# Stepwise mutation of a nanobody against the Sp100-rs HSR domain

The target is the HSR domain of mouse Sp100-rs: GSPRMSTEQENTEMHLIECMLKHFKIQKVAISNAIRSTFPFLESLRDREFITGKMYEDLLDSCRSLVPVDKVIYRALEELEKKFDMTVLCKLFNEVNMEKYPDLNLLRRSFECGAK

The starting binder is a nanobody, numbered sequentially along its chain: QLQLVESGGGLVQPGGSLRLSCEASGSSSIIAAMAWYRQAPGKQRELVAWITYKGRIKYADSVKGRFTISRDNAKNTVYLQMNSLRPEDTAIYYCAAEQWEDGRPREHWGKGTPVTVSS

In silico complex, binder last:
Amino acid sequence: GSPRMSTEQENTEMHLIECMLKHFKIQKVAISNAIRSTFPFLESLRDREFITGKMYEDLLDSCRSLVPVDKVIYRALEELEKKFDMTVLCKLFNEVNMEKYPDLNLLRRSFECGAK
Amino acid sequence: QLQLVESGGGLVQPGGSLRLSCEASGSSSIIAAMAWYRQAPGKQRELVAWITYKGRIKYADSVKGRFTISRDNAKNTVYLQMNSLRPEDTAIYYCAAEQWEDGRPREHWGKGTPVTVSS
């Protein structure tokens, strides 16, 4: 038998991840504009270690210093880009975020079609 | 529909070991993350360990150094090696999977496998 039973599936899966990363990079500004408040977005990222506790505190300090929320969110998205995998999309477009940030709906749909 | 089937639970003495397995089937979409949760009677369900497709791992503090999560993407299977078991590890252990399917995240849960640690 073959020592790698699902090589074709793994190659297809890695290609999809790369395509989703490319689309995520293009959409960061639009995503940051859709996430209009930090809670619960930043807390969920810290809780799942997508950002460090130090980065979380620095982002909140920026808000206390009146940096616009969309710029604070964009910095968080830059961190997600560095460690991108499909869990980033799953976290970004989870039910809590979709309810809290309804403007994400069109962006979520672009990840259905934007893999190319 | 993605189905998760746990195995490997049972009765074990304190200090013993068990290896849990969870196999996912019924979908060709990427499973972004797989995890083990546990729930003891009268307590809230808690994360035990979590692992992504690319192998990024998180453990609950209470199990660090004793439990090891691993994942075989080719088999869509996640494992939990539980060493140095203690009575407080007694719980029903649930497999969970997070999947990106049809442009949406999907969360799936197994039925659970009981683990009892007692003399």
């Amino acid at each position: 038998g073959s020592p790698r039973m699902s090589t074709e599936q793994e190659n297809t899966e890695m290609h999809l991840i790369e395509c989703m990363l490319k689309h995520f990079k293009i959409q960061k500004v639009a995503i940051s504009n859709a996430i209009r408040s930090t809670f619960p977005f930043l807390e969920s990222l810290r809780d799942r270690e997508f950002i460090t506790g130090k980065m979380y505190e620095d982002l909140l300090d920026s808000c206390r210093s009146l940096v616009p929320v969309d710029k604070v969110i964009y910095r968080a998205l830059e961190e997600l880009e560095k460690k991108f995998d499909m869990t980033v999309l799953c976290k970004l477009f989870n039910e809590v975020n979709m309810e809290k940030y309804p403007d994400l709906n069109l962006l979520r749909r672009s990840f259905e079609c934007g893999a190319k | 529909q993605l189905q998760l089937v746990e195995s490997g639970g049972g009765l074990v003495q304190p200090g013993g070991s068990l290896r849990l397995s969870c196999e996912a089937s019924g979908s060709s979409s990427i499973i972004a993350a797989m995890a083990w949760y546990r729930q003891a009677p009268g307590k809230q369900r808690e994360l035990v360990a979590w692992i992504t497709y690319k192998g990024r791992i998180k453990y609950a503090d209470s199990v660090k150094g004793r439990f090891t999560i691993s994942r075989d993407n080719a088999k869509n299977t996640v494992y939990l090696q539980m060493n140095s078991l203690r009575p407080e590890d007694t719980a029903i252990y649930y497999c969970a999977a997070e999947q990106w399917e049809d442009g949406r995240p999907r969360e799936h849960w197994g039925k659970g496998t009981p683990v009892t640690v007692s003399s």

All structures and binding outcomes described here come from computational prediction, not from measurement.

1. The Q99V mutation is predicted to spare affinity for the target. Gln99, in the binder's CDR3 loop, only grazes target Cys90, and valine does the same. Elsewhere, binder Tyr53 loses its hold on target Glu13 while binder Trp50 meets target Arg48. A side chain so little engaged probably gains nothing from becoming hydrophobic, and the starting sequence remains the best design so far.

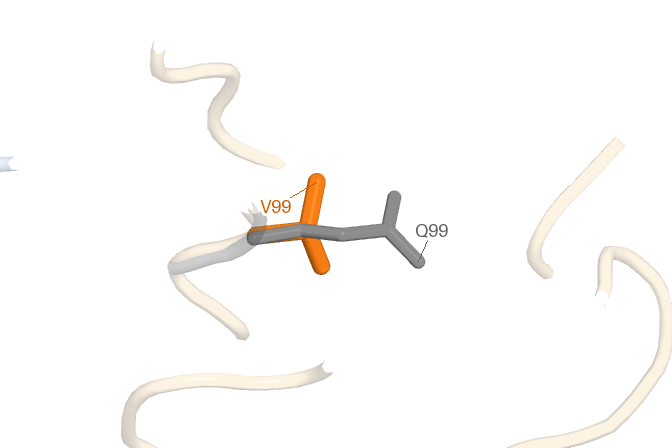
Close-up of Q99V with the old side chain in gray and the new one in orange; target residues, blue in these views, are too distant to appear here. Only one of the repeated predictions is pictured each time, with dashes for its possible hydrogen bonds; the description keeps to bonds found in a majority of the models.

2. The pair A33L and G55R is a predicted gain for binding. In CDR1, Ala33 hardly reaches target Thr87, whereas the longer leucine rests against both Thr87 and target Arg48. That arginine also gains a contact with binder Trp50, which leaves Thr87, and a salt bridge with binder Glu98. Position 55 in CDR2 makes no lasting contact as either glycine or arginine. The contacts suggest that leucine fills spare room, but neither mutation is tested alone, so the credit belongs to the pair. Both are carried forward.

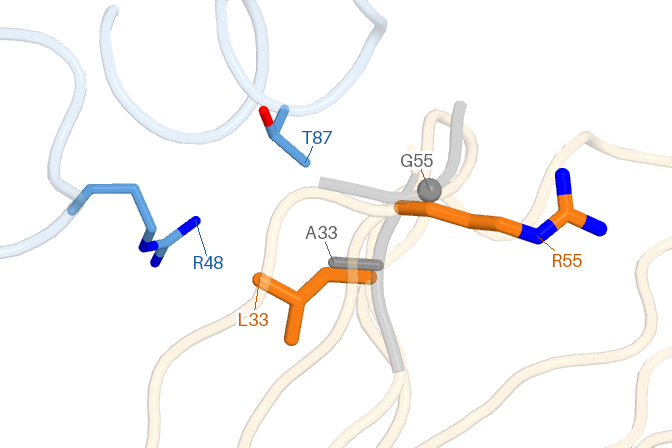
Close-up of A33L and G55R with target Arg48 and Thr87.

3. With R56E and P105W together, predicted affinity is greatly diminished versus the best design so far. Beforehand, Arg56 in CDR2 hydrogen-bonds to the backbone of target Arg48 and lies against target Phe50, while Pro105 in CDR3 sits on target Cys90 and Phe93. Afterward, the binder cannot be placed reliably on the target. Glutamate cannot donate arginine's hydrogen bond, and tryptophan is much bulkier than proline, so either or both could be responsible. Neither is kept.

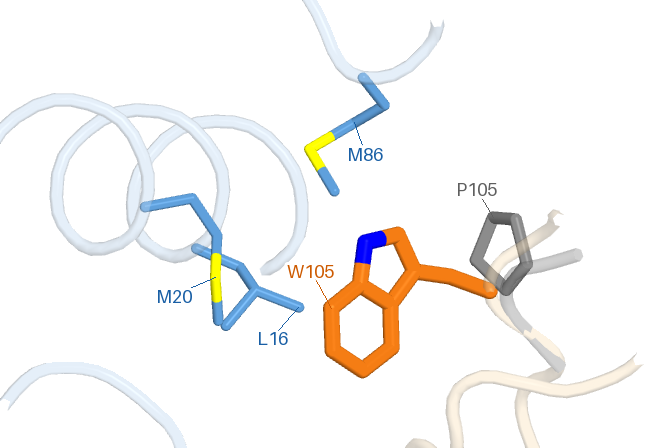
Close-up of P105W, with the old binder laid onto the new pose, and target Leu16, Met20 and Met86.

4. The R56Y mutation severely compromises modelled affinity for the target. Tyrosine gives up the arginine's contacts with target Arg48 and Phe50 and leans on target Lys83 instead. New backbone hydrogen bonds form with target Asp85 and Thr87, but binder Trp50 and Glu98 both let go of Arg48, and binder Lys54 loses its bond to the backbone of target Phe84. In this setting, Arg56 appears to support a wider network around Arg48, and the mutation is dropped.

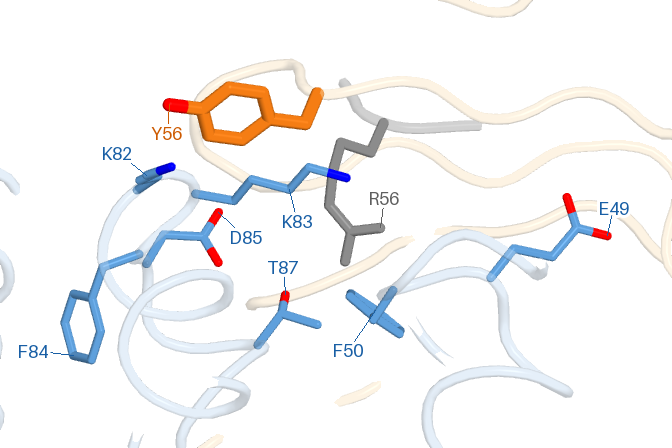
Close-up of R56Y with target residues including Phe50, Lys83, Phe84 and Asp85.

5. L33V is a predicted loss for binding. Valine keeps this CDR1 position in contact with target Thr87 but, being shorter than leucine, no longer reaches target Arg48. Binder Glu98 also moves its salt bridge from Arg48 to target Lys91. Because only one residue changes, this step shows that position 33 matters in its own right, probably through the reach of its side chain. Leu33 stays.

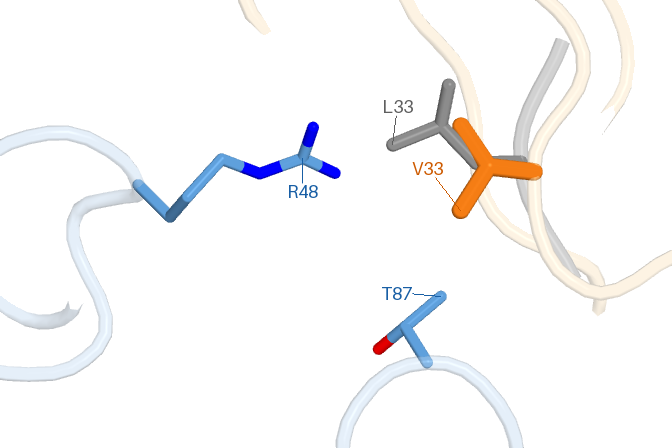
Close-up of L33V with target Arg48 and Thr87.

6. With T52H, computed affinity falls far below that of the best design so far. Thr52 in CDR2 hydrogen-bonds to target Asp85 and nestles against target Thr87; with histidine, no dependable binding arrangement emerges. Histidine can also form hydrogen bonds, but its ring is larger and places its polar atoms farther from the backbone. The site probably needs the compact shape of threonine, which is retained.

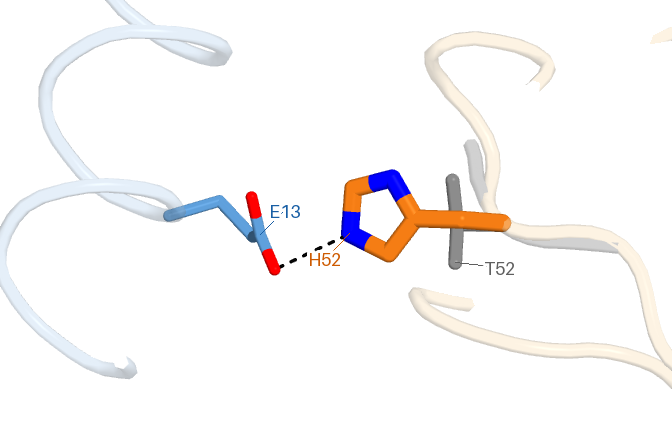
Close-up of T52H, with the old binder laid onto the new pose, and target Glu13.

7. The K58H mutation leaves expected affinity about the same. Lys58 in CDR2 hydrogen-bonds to the backbone of target Asp47 and lies along target Glu49, and histidine preserves only the Glu49 contact. The backbones of binder Tyr53 and Lys54 gain hydrogen bonds to target Asp85, while the losses include the salt bridge from binder Glu98 to target Arg48. These changes plausibly cancel, and the mutation is not adopted.

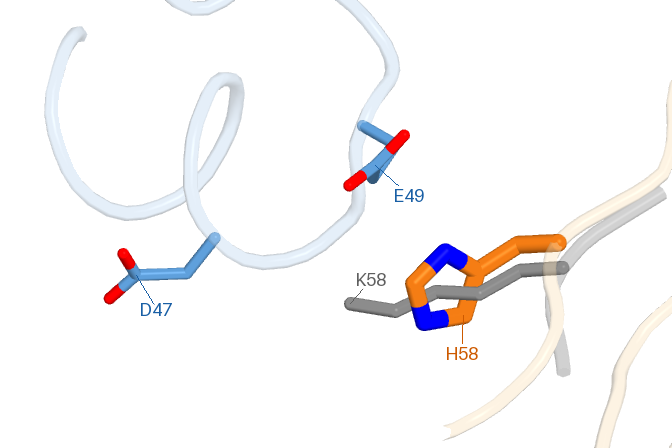
Close-up of K58H with target Asp47 and Glu49.

8. W100V is a large predicted loss for binding. Trp100 in CDR3 spreads across a hydrophobic patch formed by target Met86, Leu89, Cys90, Phe93 and Phe111. Valine still touches Met86, Leu89 and Cys90 but reaches neither phenylalanine, and the backbone of binder Gly103 loses its hydrogen bond to target Arg108. Hydrophobic character alone seems insufficient where a broad aromatic ring can cover more of the surface. Trp100 is kept.

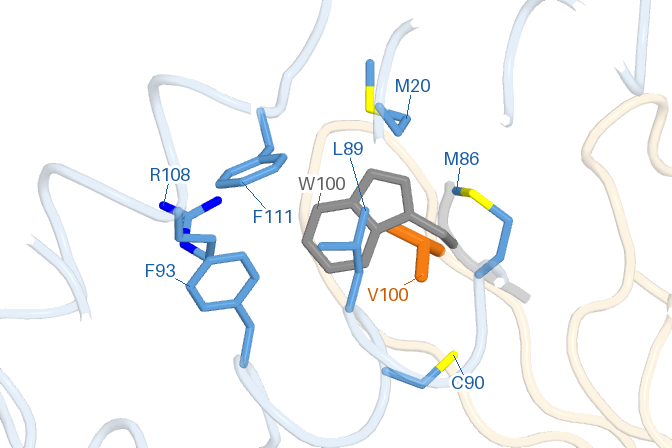
Close-up of W100V with target residues including Met86, Leu89, Cys90, Phe93 and Phe111.

9. With D102R, predicted affinity is slightly improved over the best design so far. Both aspartate and arginine at this CDR3 position merely brush target Glu112, so the contacts do not explain the difference. One possibility is electrostatic: a positive charge near a glutamate can be favorable even without a salt bridge. Arg102 is carried forward along with Leu33 and Arg55.

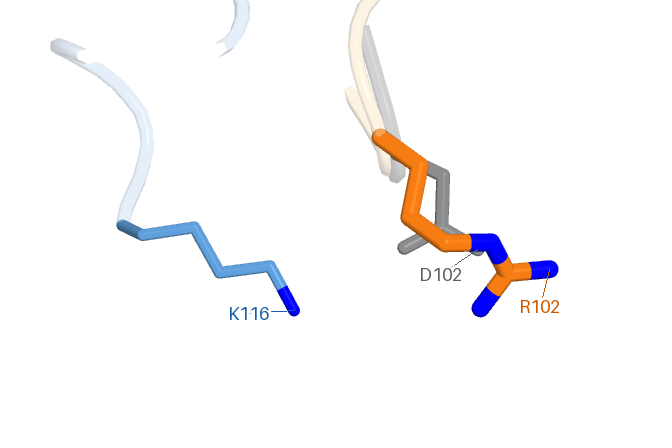
Close-up of D102R with target Lys116.

10. The P105I mutation is predicted to compromise affinity severely. Proline lies against target Cys90 and Phe93, whereas isoleucine keeps Cys90 but trades Phe93 for target Asn94. Other parts of CDR3 suffer too, as binder Glu98 parts from Cys90 and binder Trp100 from target Phe111. Proline's ring restricts the backbone and may hold the loop in a shape that fits the hydrophobic patch. That reading is also consistent with step 3, although P105W is not isolated there. Pro105 remains.

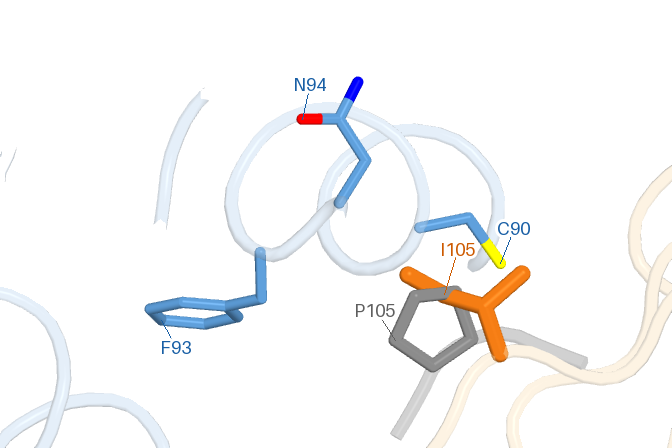
Close-up of P105I with target Cys90, Phe93 and Asn94.

11. A32L is a heavy loss for modelled binding. The methyl group of Ala32 in CDR1 fits against target Met86 and Thr87, and with leucine the prediction no longer settles on a trustworthy complex. The likely cause is crowding. Unlike the alanine originally at position 33, Ala32 is already in close contact, which presumably leaves no room for the same enlargement. The mutation is discarded.

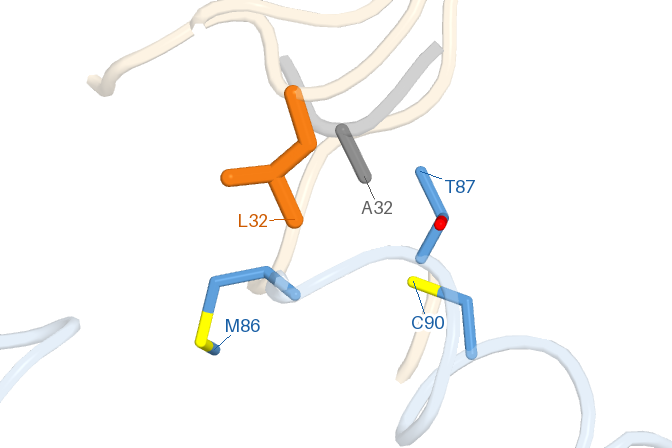
Close-up of A32L with target Met86, Thr87 and Cys90.

12. With K58H, now made alongside Arg102, predicted affinity is improved over the best design so far. Here Lys58 starts with a salt bridge to target Glu49, and histidine stays against that residue without the bridge. Binder Leu33, Trp50 and Arg56 release target Arg48, Trp50 settles on target Phe50, and the backbones of binder Tyr53 and Lys54 again bond to target Asp85. CDR2 thus seems to shift its grip toward Asp85. The same gains appear in step 7, however, and the contacts do not clearly show why the balance differs with Arg102 present. His58 is carried forward.

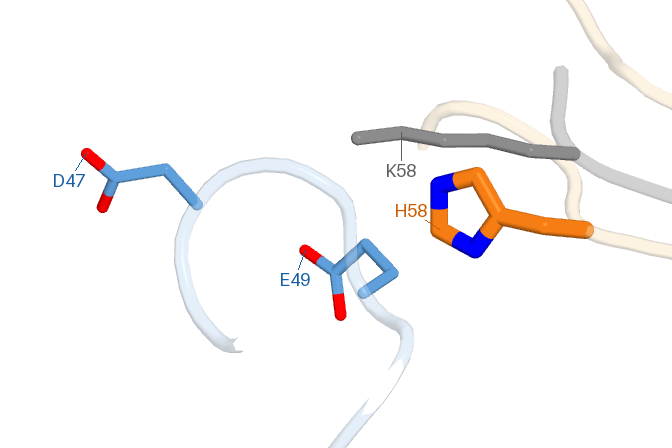
Close-up of K58H with target Asp47 and Glu49.

13. The S28D mutation spares computed affinity for the target. Ser28 in CDR1 makes only glancing contact with target Gln9 and Glu13, and aspartate adds an equally faint approach to target Arg4. Binder Glu23 and Arg56 pick up hydrogen bonds elsewhere without evident benefit. Position 28 probably lies too near the rim of the interface for the added charge to matter, and serine stays.

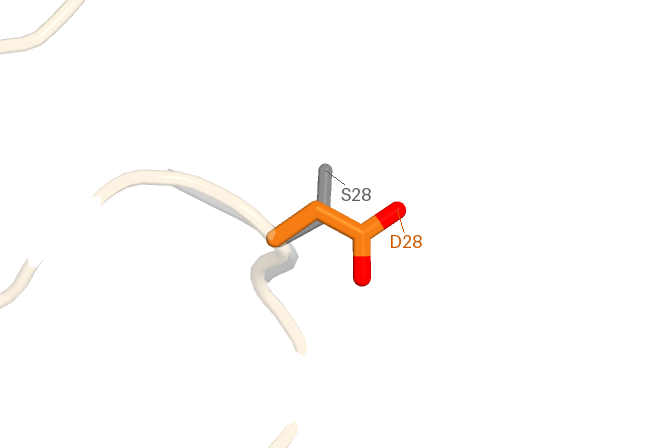
Close-up of S28D, with no target residue near enough to be drawn.

14. G103S is binding-neutral in the prediction. Gly103 in CDR3 hydrogen-bonds to target Arg108 through its backbone, an interaction that serine preserves while adding a bond to the backbone of target Phe111. Meanwhile binder Thr52 slips off target Thr87, among other small rearrangements. An extra hydrogen bond may bring little when its partners must first give up bonds to water. The design keeps Gly103.

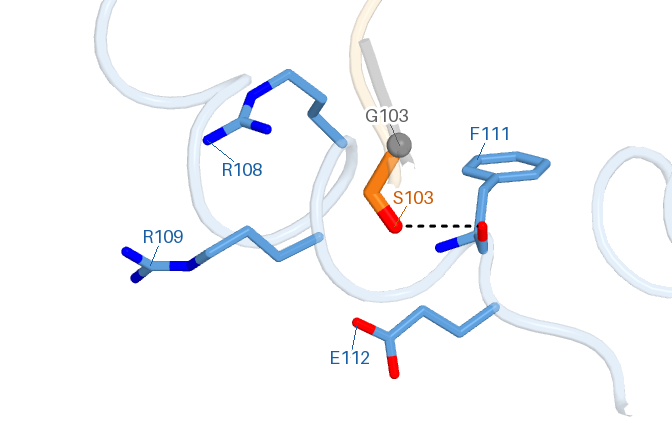
Close-up of G103S with target Arg108, Arg109, Phe111 and Glu112.

15. With R56Y, now made alongside His58 and Arg102, predicted affinity is improved over the best design so far. Arg56 by this point touches only target Lys83, and tyrosine takes over that contact, plausibly offering its flat ring to the lysine's hydrocarbon stem. Target Glu49 gains a hydrogen bond from binder His58 and a contact with framework Leu47, and binder Glu107 forms a salt bridge with target Arg48. In step 4, this mutation breaks the arginine's contacts with Arg48 and Phe50. Those are now already gone, which may explain the reversal. Tyr56 is kept.

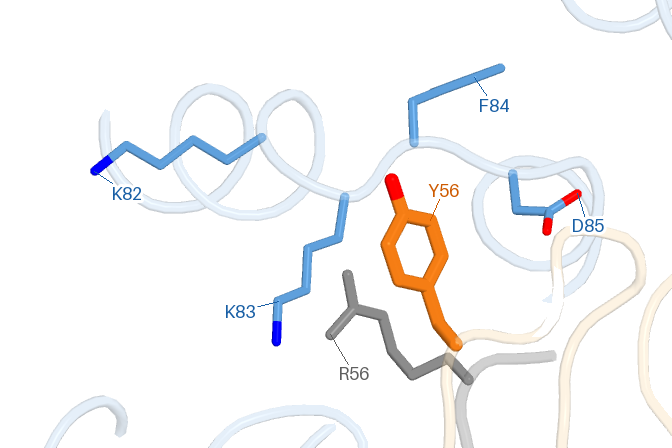
Close-up of R56Y with target Lys82, Lys83, Phe84 and Asp85.

The best design overall carries A33L, G55R, R56Y, K58H and D102R. Its interface is modelled with confidence, and it is predicted to bind far better than the starting nanobody.

Its sequence is: QLQLVESGGGLVQPGGSLRLSCEASGSSSIIALMAWYRQAPGKQRELVAWITYKRYIHYADSVKGRFTISRDNAKNTVYLQMNSLRPEDTAIYYCAAEQWERGRPREHWGKGTPVTVSS

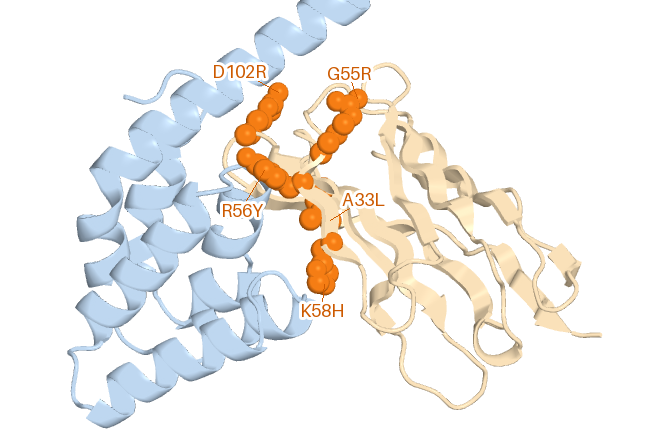
The whole final complex, with the target in pale blue, the binder in pale orange and the side chains that differ from the start as orange spheres.

For this target, the predictions favor a binder that covers the hydrophobic helical surface at target Met86, Leu89, Cys90 and Phe93. CDR3 does so with a large aromatic side chain, Trp100, and a rigid one, Pro105. Beside that patch, target Asp85, Met86 and Thr87 are best met by small binder residues: alanine at 32 and a hydrogen-bonding threonine at 52. Binder position 33 has more room and prefers leucine to valine. Binder Ile30, Tyr53 and Lys54 extend the interface onto the target helix bearing Glu13 and Ile17, although no mutation tests them.

Toward target Glu49 and Lys83, the predictions favor histidine at binder position 58 and tyrosine at 56, but only in context. His58 helps once Arg102 is present, and Tyr56 helps once both are. Arginine at 102 is itself slightly preferred to aspartate, while binder positions 28, 99 and 103 tolerate the substitutions tried without benefit.

The changes to avoid, by these predictions, are adding bulk at binder position 32 or 52, shrinking Leu33 or Trp100, replacing Pro105, and removing Arg56 while it still bonds to the backbone of target Arg48.